The binder covers a small, highly charged surface of an HTH cro/C1-type domain-containing protein: the end of one helix, a short loop and the start of the next helix. It is an antibody Fv, and all structures and binding effects described here are computed rather than measured.

Target sequence: MQTKIAQYRKEQKVTQEELAEAVNVTRQTIISLENGKYKASLILAHKIAQFFGVTIEEMIIFDREDENI

Starting design: VH: EVQLVESGGGLVQPGGSLRLSCAASGFTFDNYRDTWVRQAPGKGLEWVSYILSIGDLIYYADSVKGRFTISRDNSKNTLYLQMNSLRAEDTAVYYCAREPLNRELADFKVWGQGTLVTVSS VL: DIQMTQSPSSLSASVGDRVTITCQASQDIEDDLNWYQQKPGKAPKLLIYDADNLATGVPSRFSGSGSGTDFTFTISSLQPEDIATYYCQQTHDSKYTFGQGTKVEIK

The two are predicted to dock like this:
Amino acid sequence: MQTKIAQYRKEQKVTQEELAEAVNVTRQTIISLENGKYKASLILAHKIAQFFGVTIEEMIIFDREDENI
Amino acid sequence: EVQLVESGGGLVQPGGSLRLSCAASGFTFDNYRDTWVRQAPGKGLEWVSYILSIGDLIYYADSVKGRFTISRDNSKNTLYLQMNSLRAEDTAVYYCAREPLNRELADFKVWGQGTLVTVSS
Amino acid sequence: DIQMTQSPSSLSASVGDRVTITCQASQDIEDDLNWYQQKPGKAPKLLIYDADNLATGVPSRFSGSGSGTDFTFTISSLQPEDIATYYCQQTHDSKYTFGQGTKVEIK
């Protein structure tokens, strides 16, 4: 799973700490999400997408392993 | 003609309180960070606090945390800094600043003229 | 907390000289660094944002470079109107720390 979270965050001039507080997670969780080392829950992905004003699909790029049902 | 105008500075005794205001006008962007920065006489710039226009995201410098409260009245487009338990080291010119939460507009950051707070017996 | 160490604390140079000011962060701050100019009795003015982006209306003799922990601000040809104190500021974490400032004077 790859994300555009860091891109959207920097475009809006928001720190990792600010995003973490807005969606009620730790800064380390945001770092891990941006580095691709953590898969967000559906609710967390929704909160982050809502914060940026984008869709989950605009923010998160699923790879083939993520798309296997 | 965007501008920020600070007011509410003055002379106050140690342990006293003061509320600074920063009136904003002429801004066209909806998402911003409002910041207080202070400068003691003859000294450098010190960040004090900021508040984002999105939600209740508020941050303080350790030197003022617990004593100062930043707030905003959106209906008046006015930023406030409530300063309690004032100390001599809080003596400074206080500036407000507003910057857009959009990298493409980053150079539209605006500063006020400053208001002097003097804390002395 | 992220400390910003600015160097030198003051300098004197002749009109036309190249002036260089450095700023070092105590940890990696990516490109999250601004440069400000402050003239006596005035509010600071943003010159450079995000390490190397020149603000609108700022003369091209001003420039910034660097990333990570080491940042440089340059005035390519010092002018009399550039007498001011210059500050770096990190915007990487939510405690927007300033450097101590560099006072620039004309010889």

The prefixes H: and L: mark the binder's heavy and light chains, each numbered sequentially rather than by an antibody scheme. Residues without a prefix belong to the target. Each step is made on the best design so far and compared with it, beginning with the starting design.

Problem. In CDR-H2, H:Leu52 packs against Glu18, and H:Leu57 against Glu18, Glu21 and Ala22. What do H:Leu52Phe and H:Leu57Tyr do together?

Solution. The pair comes out far behind in the prediction and is dropped. The variant has no reliable modelled pose. Two rigid rings may be too bulky against this helix, though neither can be blamed individually.

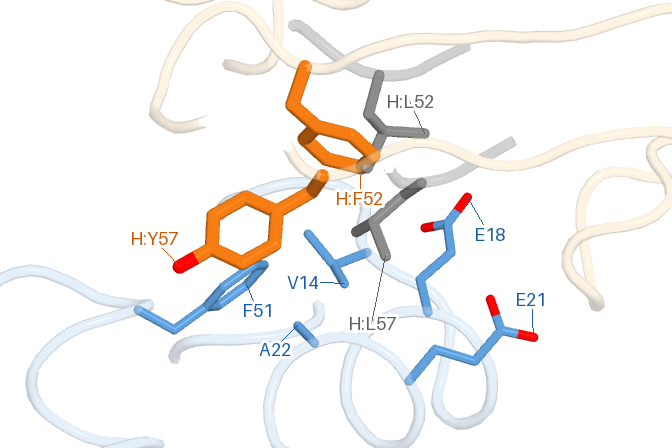
H:Leu52Phe and H:Leu57Tyr near Glu18, Glu21 and Ala22, with old side chains in gray, new ones in orange and target residues in blue. Throughout, dashed lines are the polar contacts of just the one model drawn; a bond that most other predictions lack is treated as absent in the text.

Problem. H:Arg33 in CDR-H1 hydrogen-bonds to the Lys13 backbone and forms a salt bridge with Glu18, which H:Leu52 also touches. How does H:Arg33Ser with H:Leu52Tyr fare?

Solution. Computed binding goes down sharply, and both replacements are discarded. The binder cannot be placed with confidence. Serine lacks arginine's reach and charge, and tyrosine may crowd Glu18; either could be responsible.

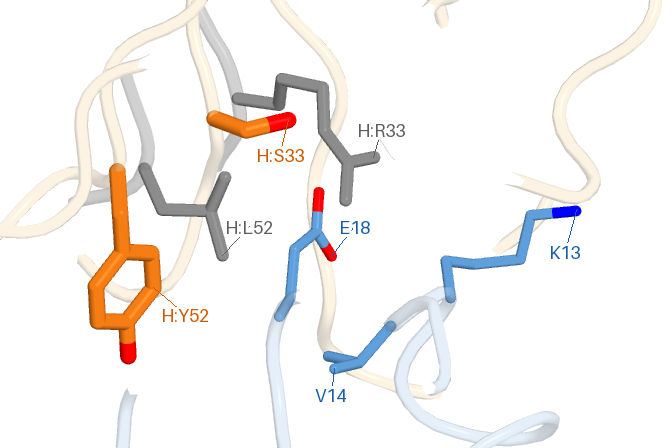
H:Arg33Ser and H:Leu52Tyr, overlaid on the earlier design's pose, near Lys13, Val14 and Glu18.

Problem. L:Asp32 in CDR-L1 makes a salt bridge with Lys10, while L:Ser94 in CDR-L3 hydrogen-bonds to Thr15 and Glu17. What follows from L:Asp32Trp and L:Ser94Asp?

Solution. The calculation strongly disfavors the combination, so the starting design stays. No dependable pose emerges. Charge offers a plausible reason: Lys10 loses an acidic partner, while Glu17 would gain a repelling neighbor.

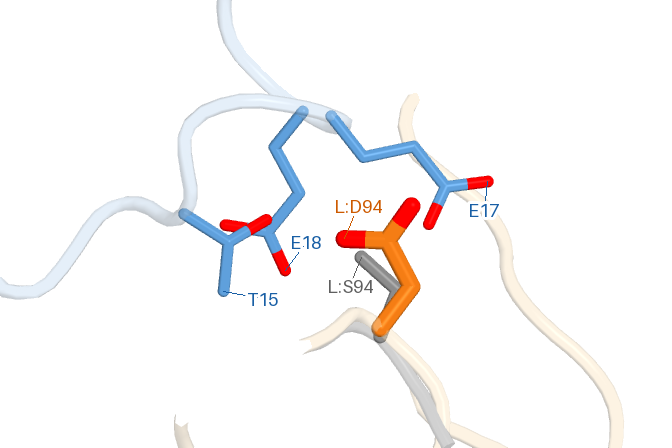
L:Ser94Asp, overlaid on the earlier design's pose, beside Thr15, Glu17 and Glu18.

Problem. H:Leu57 rests on Glu18, Glu21 and Ala22, and H:Asn102 in CDR-H3 only grazes Glu11, Gln12 and Lys13. What is the effect of H:Leu57His plus H:Asn102Arg?

Solution. They are predicted to weaken binding greatly and are set aside. The pose is too uncertain to read contacts from. Histidine may fit the helix less well than leucine, or arginine may be too long for its place.

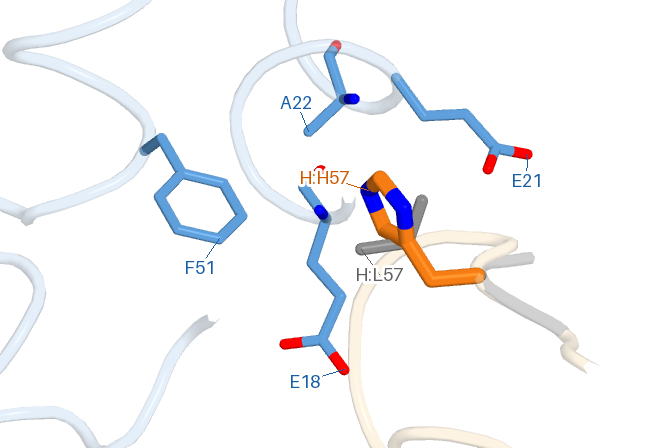
H:Leu57His, overlaid on the earlier design's pose, near Glu18, Glu21 and Ala22.

Problem. H:Asn102 lies in light contact with Glu11, Gln12 and Lys13. What does H:Asn102Ser do alone?

Solution. This replacement is computed to be favorable and is carried forward. Serine brushes the same residues, so the contacts do not explain the gain. A smaller side chain might let CDR-H3 settle more easily.

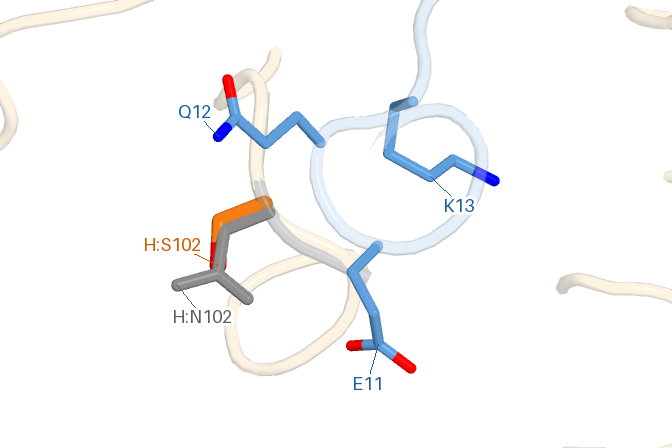
H:Asn102Ser beside Glu11, Gln12 and Lys13.

Problem. In the best design so far, H:Leu57 packs against Glu18 and Glu21. How does H:Leu57Phe compare?

Solution. It comes out far behind in the prediction, and leucine stays. Phenylalanine lies on Glu21 and Ala22 but no longer packs on Glu18. Together with the tyrosine and histidine variants, this suggests that a flat ring suits the spot less well than a branched aliphatic side chain.

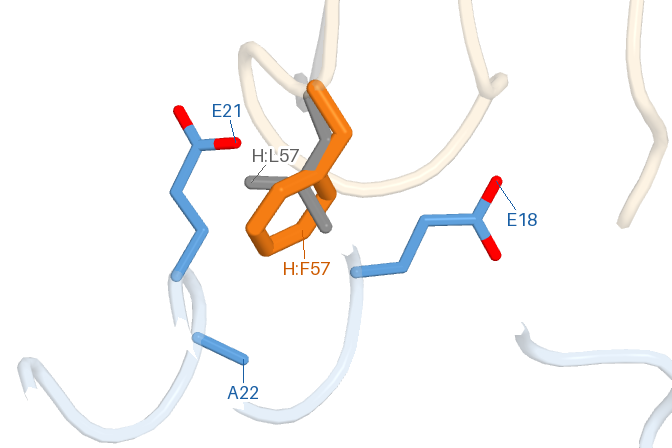
H:Leu57Phe with Glu18, Glu21 and Ala22.

Problem. H:Leu101 in CDR-H3 skims Glu11, Gln12 and Lys13, and L:His92 in CDR-L3 skims Thr15. What happens with H:Leu101Met and L:His92Phe?

Solution. Computed binding goes up, and both join the best design so far. The contacts remain faint, with methionine now also reaching Val14 and phenylalanine reaching Arg27 as well as Thr15. They may fill the rim of the interface better, but this step cannot divide the credit.

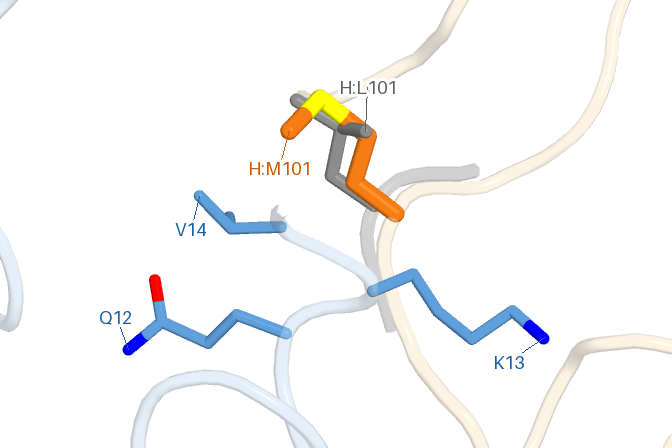
H:Leu101Met near Gln12, Lys13 and Val14.

Problem. In CDR-L3, L:Asp93 makes only glancing contact with Thr15, and L:Tyr96 has no lasting contact with the target. What do L:Asp93Arg and L:Tyr96Arg bring?

Solution. The pair is predicted to strengthen binding, and both are kept. L:Arg93 forms a salt bridge with Glu17 and packs against it and Arg27, despite sharing the latter's charge. Neighboring L:Ser94 gains packing and a backbone hydrogen bond with Glu17. Turning an acid into a base near this glutamate probably helps, although L:Arg96, still without steady contact, could contribute indirectly.

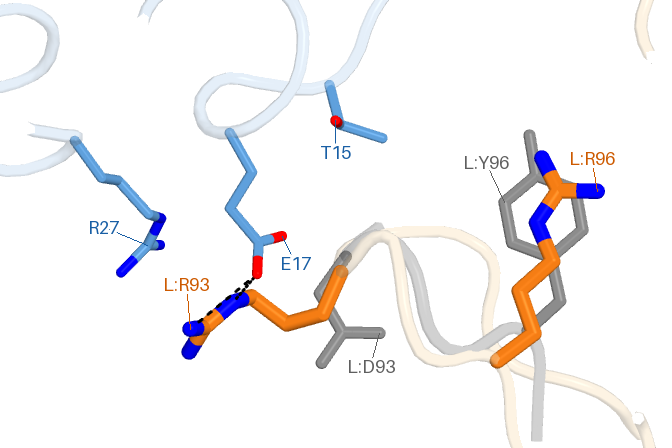
L:Asp93Arg and L:Tyr96Arg with Thr15, Glu17 and Arg27.

Problem. H:Ser102 brushes Glu11, Gln12 and Lys13, while L:Arg93 pairs with Glu17 and leans on Arg27. How do H:Ser102Thr and L:Arg93Gly fare?

Solution. The calculation disfavors them, and neither is retained. Threonine touches what serine did, but glycine merely grazes Thr15. L:Ser94 loses its packing and backbone hydrogen bond with Glu17, though H:Tyr59 picks up packing there. The missing salt bridge and looser hold on Glu17 are the likelier cause.

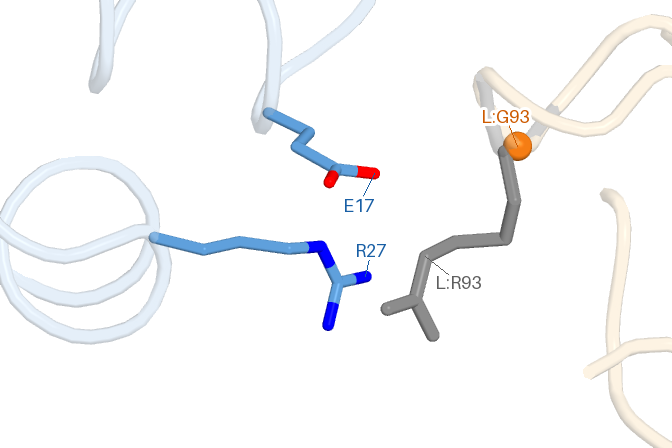
L:Arg93Gly near Glu17 and Arg27.

Problem. H:Tyr50 in CDR-H2 hydrogen-bonds to Glu18 and packs against it. L:Ser94 hydrogen-bonds to Thr15 and holds Glu17 through packing and a backbone hydrogen bond. What results from H:Tyr50His with L:Ser94Arg?

Solution. The change is computed to be highly unfavorable and is dropped. Histidine keeps a hydrogen bond to Glu18 but loses the packing. Arginine adds a salt bridge with Glu17 but gives up the bond to Thr15, and H:Tyr59 gains packing on Glu21. The new contacts apparently cannot make up for the close fit that is lost.

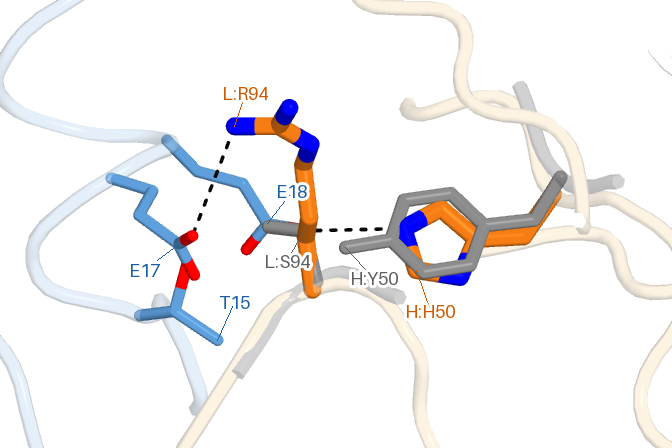
H:Tyr50His and L:Ser94Arg with Thr15, Glu17 and Glu18.

Problem. H:Met101 now lightly touches Gln12, Lys13 and Val14. What does H:Met101Phe do?

Solution. Computed binding goes down, so methionine remains. Phenylalanine grazes Glu18 in place of Val14, and H:Tyr59 gains packing on Glu17. Such faint shifts explain little, but a flexible side chain may follow the target's loop better than a ring.

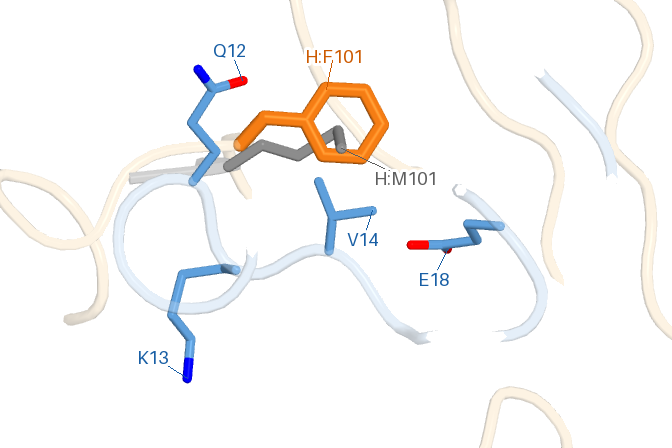
H:Met101Phe among Gln12, Lys13, Val14 and Glu18.

Problem. L:Ser94 sits against Glu17 and hydrogen-bonds to both it and Thr15. What is the effect of L:Ser94Gly?

Solution. Glycine comes out behind in the prediction and is not adopted. The backbone bond to Glu17 survives, but the packing there and the Thr15 bond disappear. Farther away, L:Asp32 loses its salt bridge with Lys10 and H:Leu57 gains contact with Ala22. Serine's small hydroxyl side chain seems to help seat the binder.

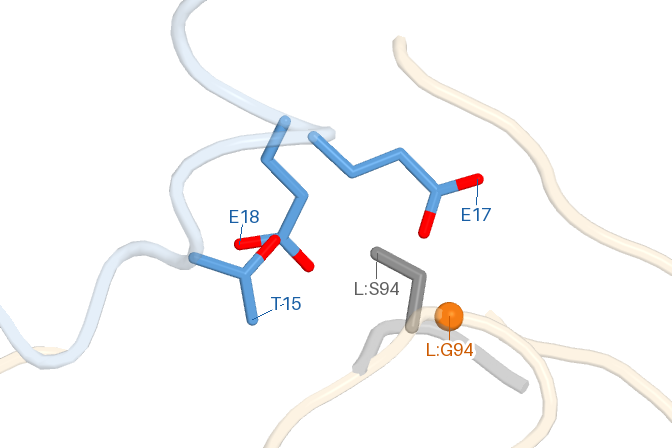
L:Ser94Gly beside Thr15, Glu17 and Glu18.

Problem. H:Met101 skims Gln12, Lys13 and Val14, and L:Asp31 in CDR-L1 forms a salt bridge with Lys10. How do H:Met101Asn and L:Asp31Tyr compare?

Solution. Together they are predicted to weaken binding and are discarded. Asparagine brushes Glu11 instead of Val14, tyrosine packs on Lys10 without pairing with its charge, and L:Ser94 stops packing on Glu17. The lost salt bridge is a plausible cost, as is the shorter, polar side chain in CDR-H3.

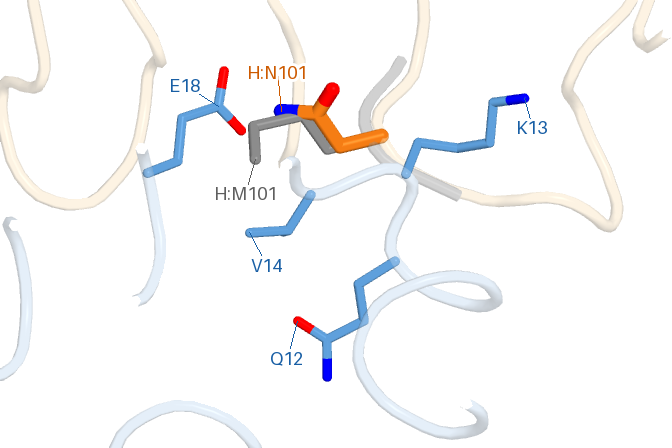
H:Met101Asn near Gln12, Lys13, Val14 and Glu18.

Problem. H:Arg33 links the Lys13 backbone to Glu18, and H:Ser102 just reaches Glu11, Gln12 and Lys13. What follows from H:Arg33Gln and H:Ser102Asp?

Solution. Computed binding drops steeply, leaving the best design so far unchanged. The variant yields no trustworthy pose. Glutamine cannot form the salt bridge, and aspartate may repel Glu11. Both variants lacking H:Arg33 lose their pose, which suggests an anchoring role, although each carries a second replacement.

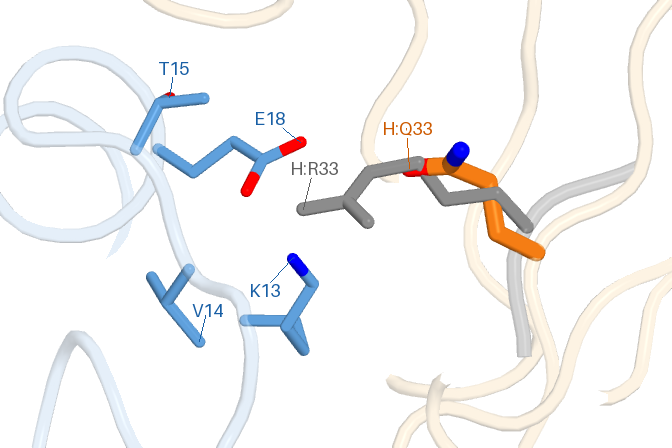
H:Arg33Gln, overlaid on the earlier design's pose, near Lys13, Thr15 and Glu18.

Problem. H:Met101 grazes Gln12, Lys13 and Val14, while L:Arg93 makes a salt bridge with Glu17 and packs on Arg27. What happens with H:Met101Leu and L:Arg93Thr?

Solution. This pair is computed to be unfavorable and is set aside. Leucine brushes Glu11 rather than Val14, threonine only skims Thr15, and L:Ser94 loses its packing on Glu17. As with glycine, the missing long, positive side chain probably matters, though the return to leucine may share the cost.

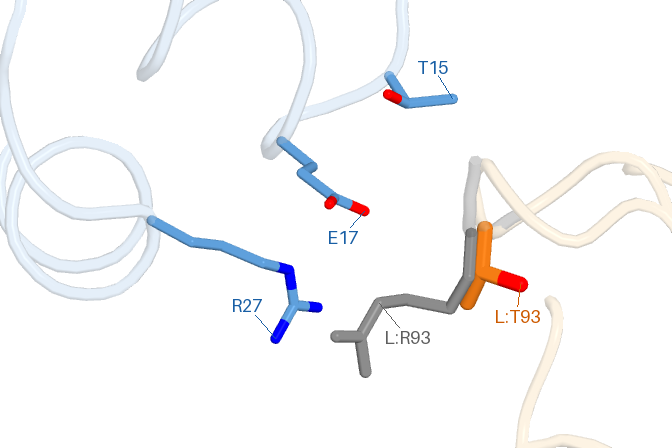
L:Arg93Thr with Thr15, Glu17 and Arg27.

Problem. H:Arg103 in CDR-H3 packs on Lys10 and Glu11 and shares a backbone-to-backbone hydrogen bond with Glu11. L:Ser94 engages Thr15 and Glu17. What do H:Arg103Ser and L:Ser94Arg do?

Solution. The variant is heavily disfavored by the calculation and is not kept. H:Ser103 preserves the Glu11 contacts but leaves Lys10. L:Arg94 forms salt bridges with Glu17 and Glu21 while again losing the Thr15 bond, and H:Tyr59 gains packing on Glu21. Added salt bridges seem unable to offset these losses, though neither replacement is tested alone.

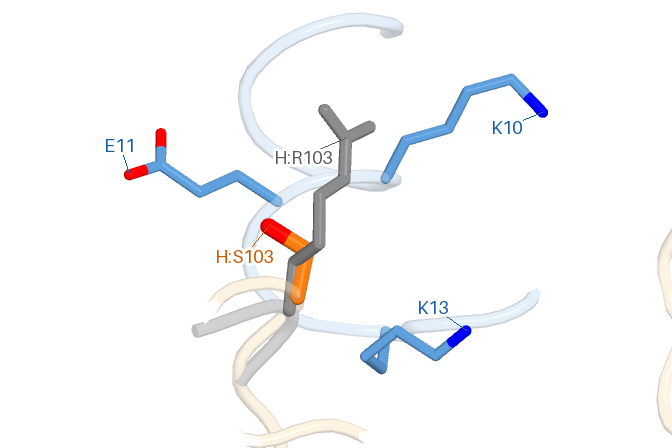
H:Arg103Ser beside Lys10, Glu11 and Lys13.

The best design overall carries H:Leu101Met, H:Asn102Ser, L:His92Phe, L:Asp93Arg and L:Tyr96Arg. It comes out far ahead of the starting design in the prediction, and its interface is modelled with confidence.

Final design: VH: EVQLVESGGGLVQPGGSLRLSCAASGFTFDNYRDTWVRQAPGKGLEWVSYILSIGDLIYYADSVKGRFTISRDNSKNTLYLQMNSLRAEDTAVYYCAREPMSRELADFKVWGQGTLVTVSS VL: DIQMTQSPSSLSASVGDRVTITCQASQDIEDDLNWYQQKPGKAPKLLIYDADNLATGVPSRFSGSGSGTDFTFTISSLQPEDIATYYCQQTFRSKRTFGQGTKVEIK

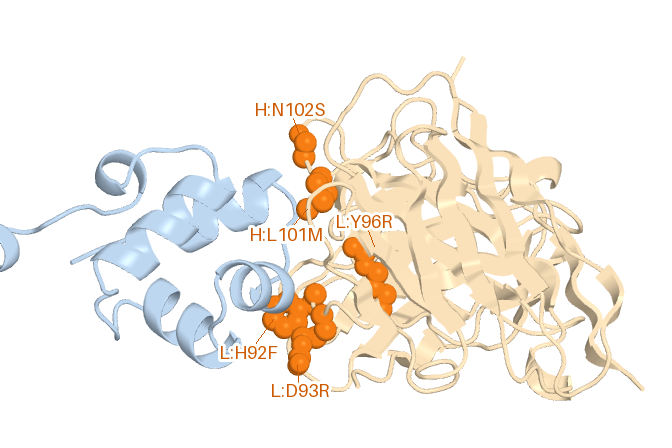
The whole final complex, with the target in pale blue, the binder in pale orange and side chains that differ from the start as orange spheres.

Against this target, the predictions favor matched charges and a close fit. Lys10 is met by the acidic L:Glu30, L:Asp31 and L:Asp32, and Lys13 by L:Asp50. Glu18 is held by positive H:Arg33 and surrounded by H:Tyr50, H:Leu52, H:Leu57 and H:Tyr59, the last of which also hydrogen-bonds to Glu21. Glu17 is best served by a long, basic L:Arg93 beside a small L:Ser94 that can bond to Thr15. In CDR-H3, the favored arrangement is flexible H:Met101, compact H:Ser102 and H:Arg103 lying along Lys10 and Glu11.

The clearest things to avoid, each computed to be unfavorable alone, are phenylalanine in place of H:Leu57 or H:Met101 and glycine in place of L:Ser94. Paired replacements also argue, less directly, against rings in place of H:Leu52, removing the arginines or the acids around Lys10, and giving L:Ser94 a charged side chain of either sign.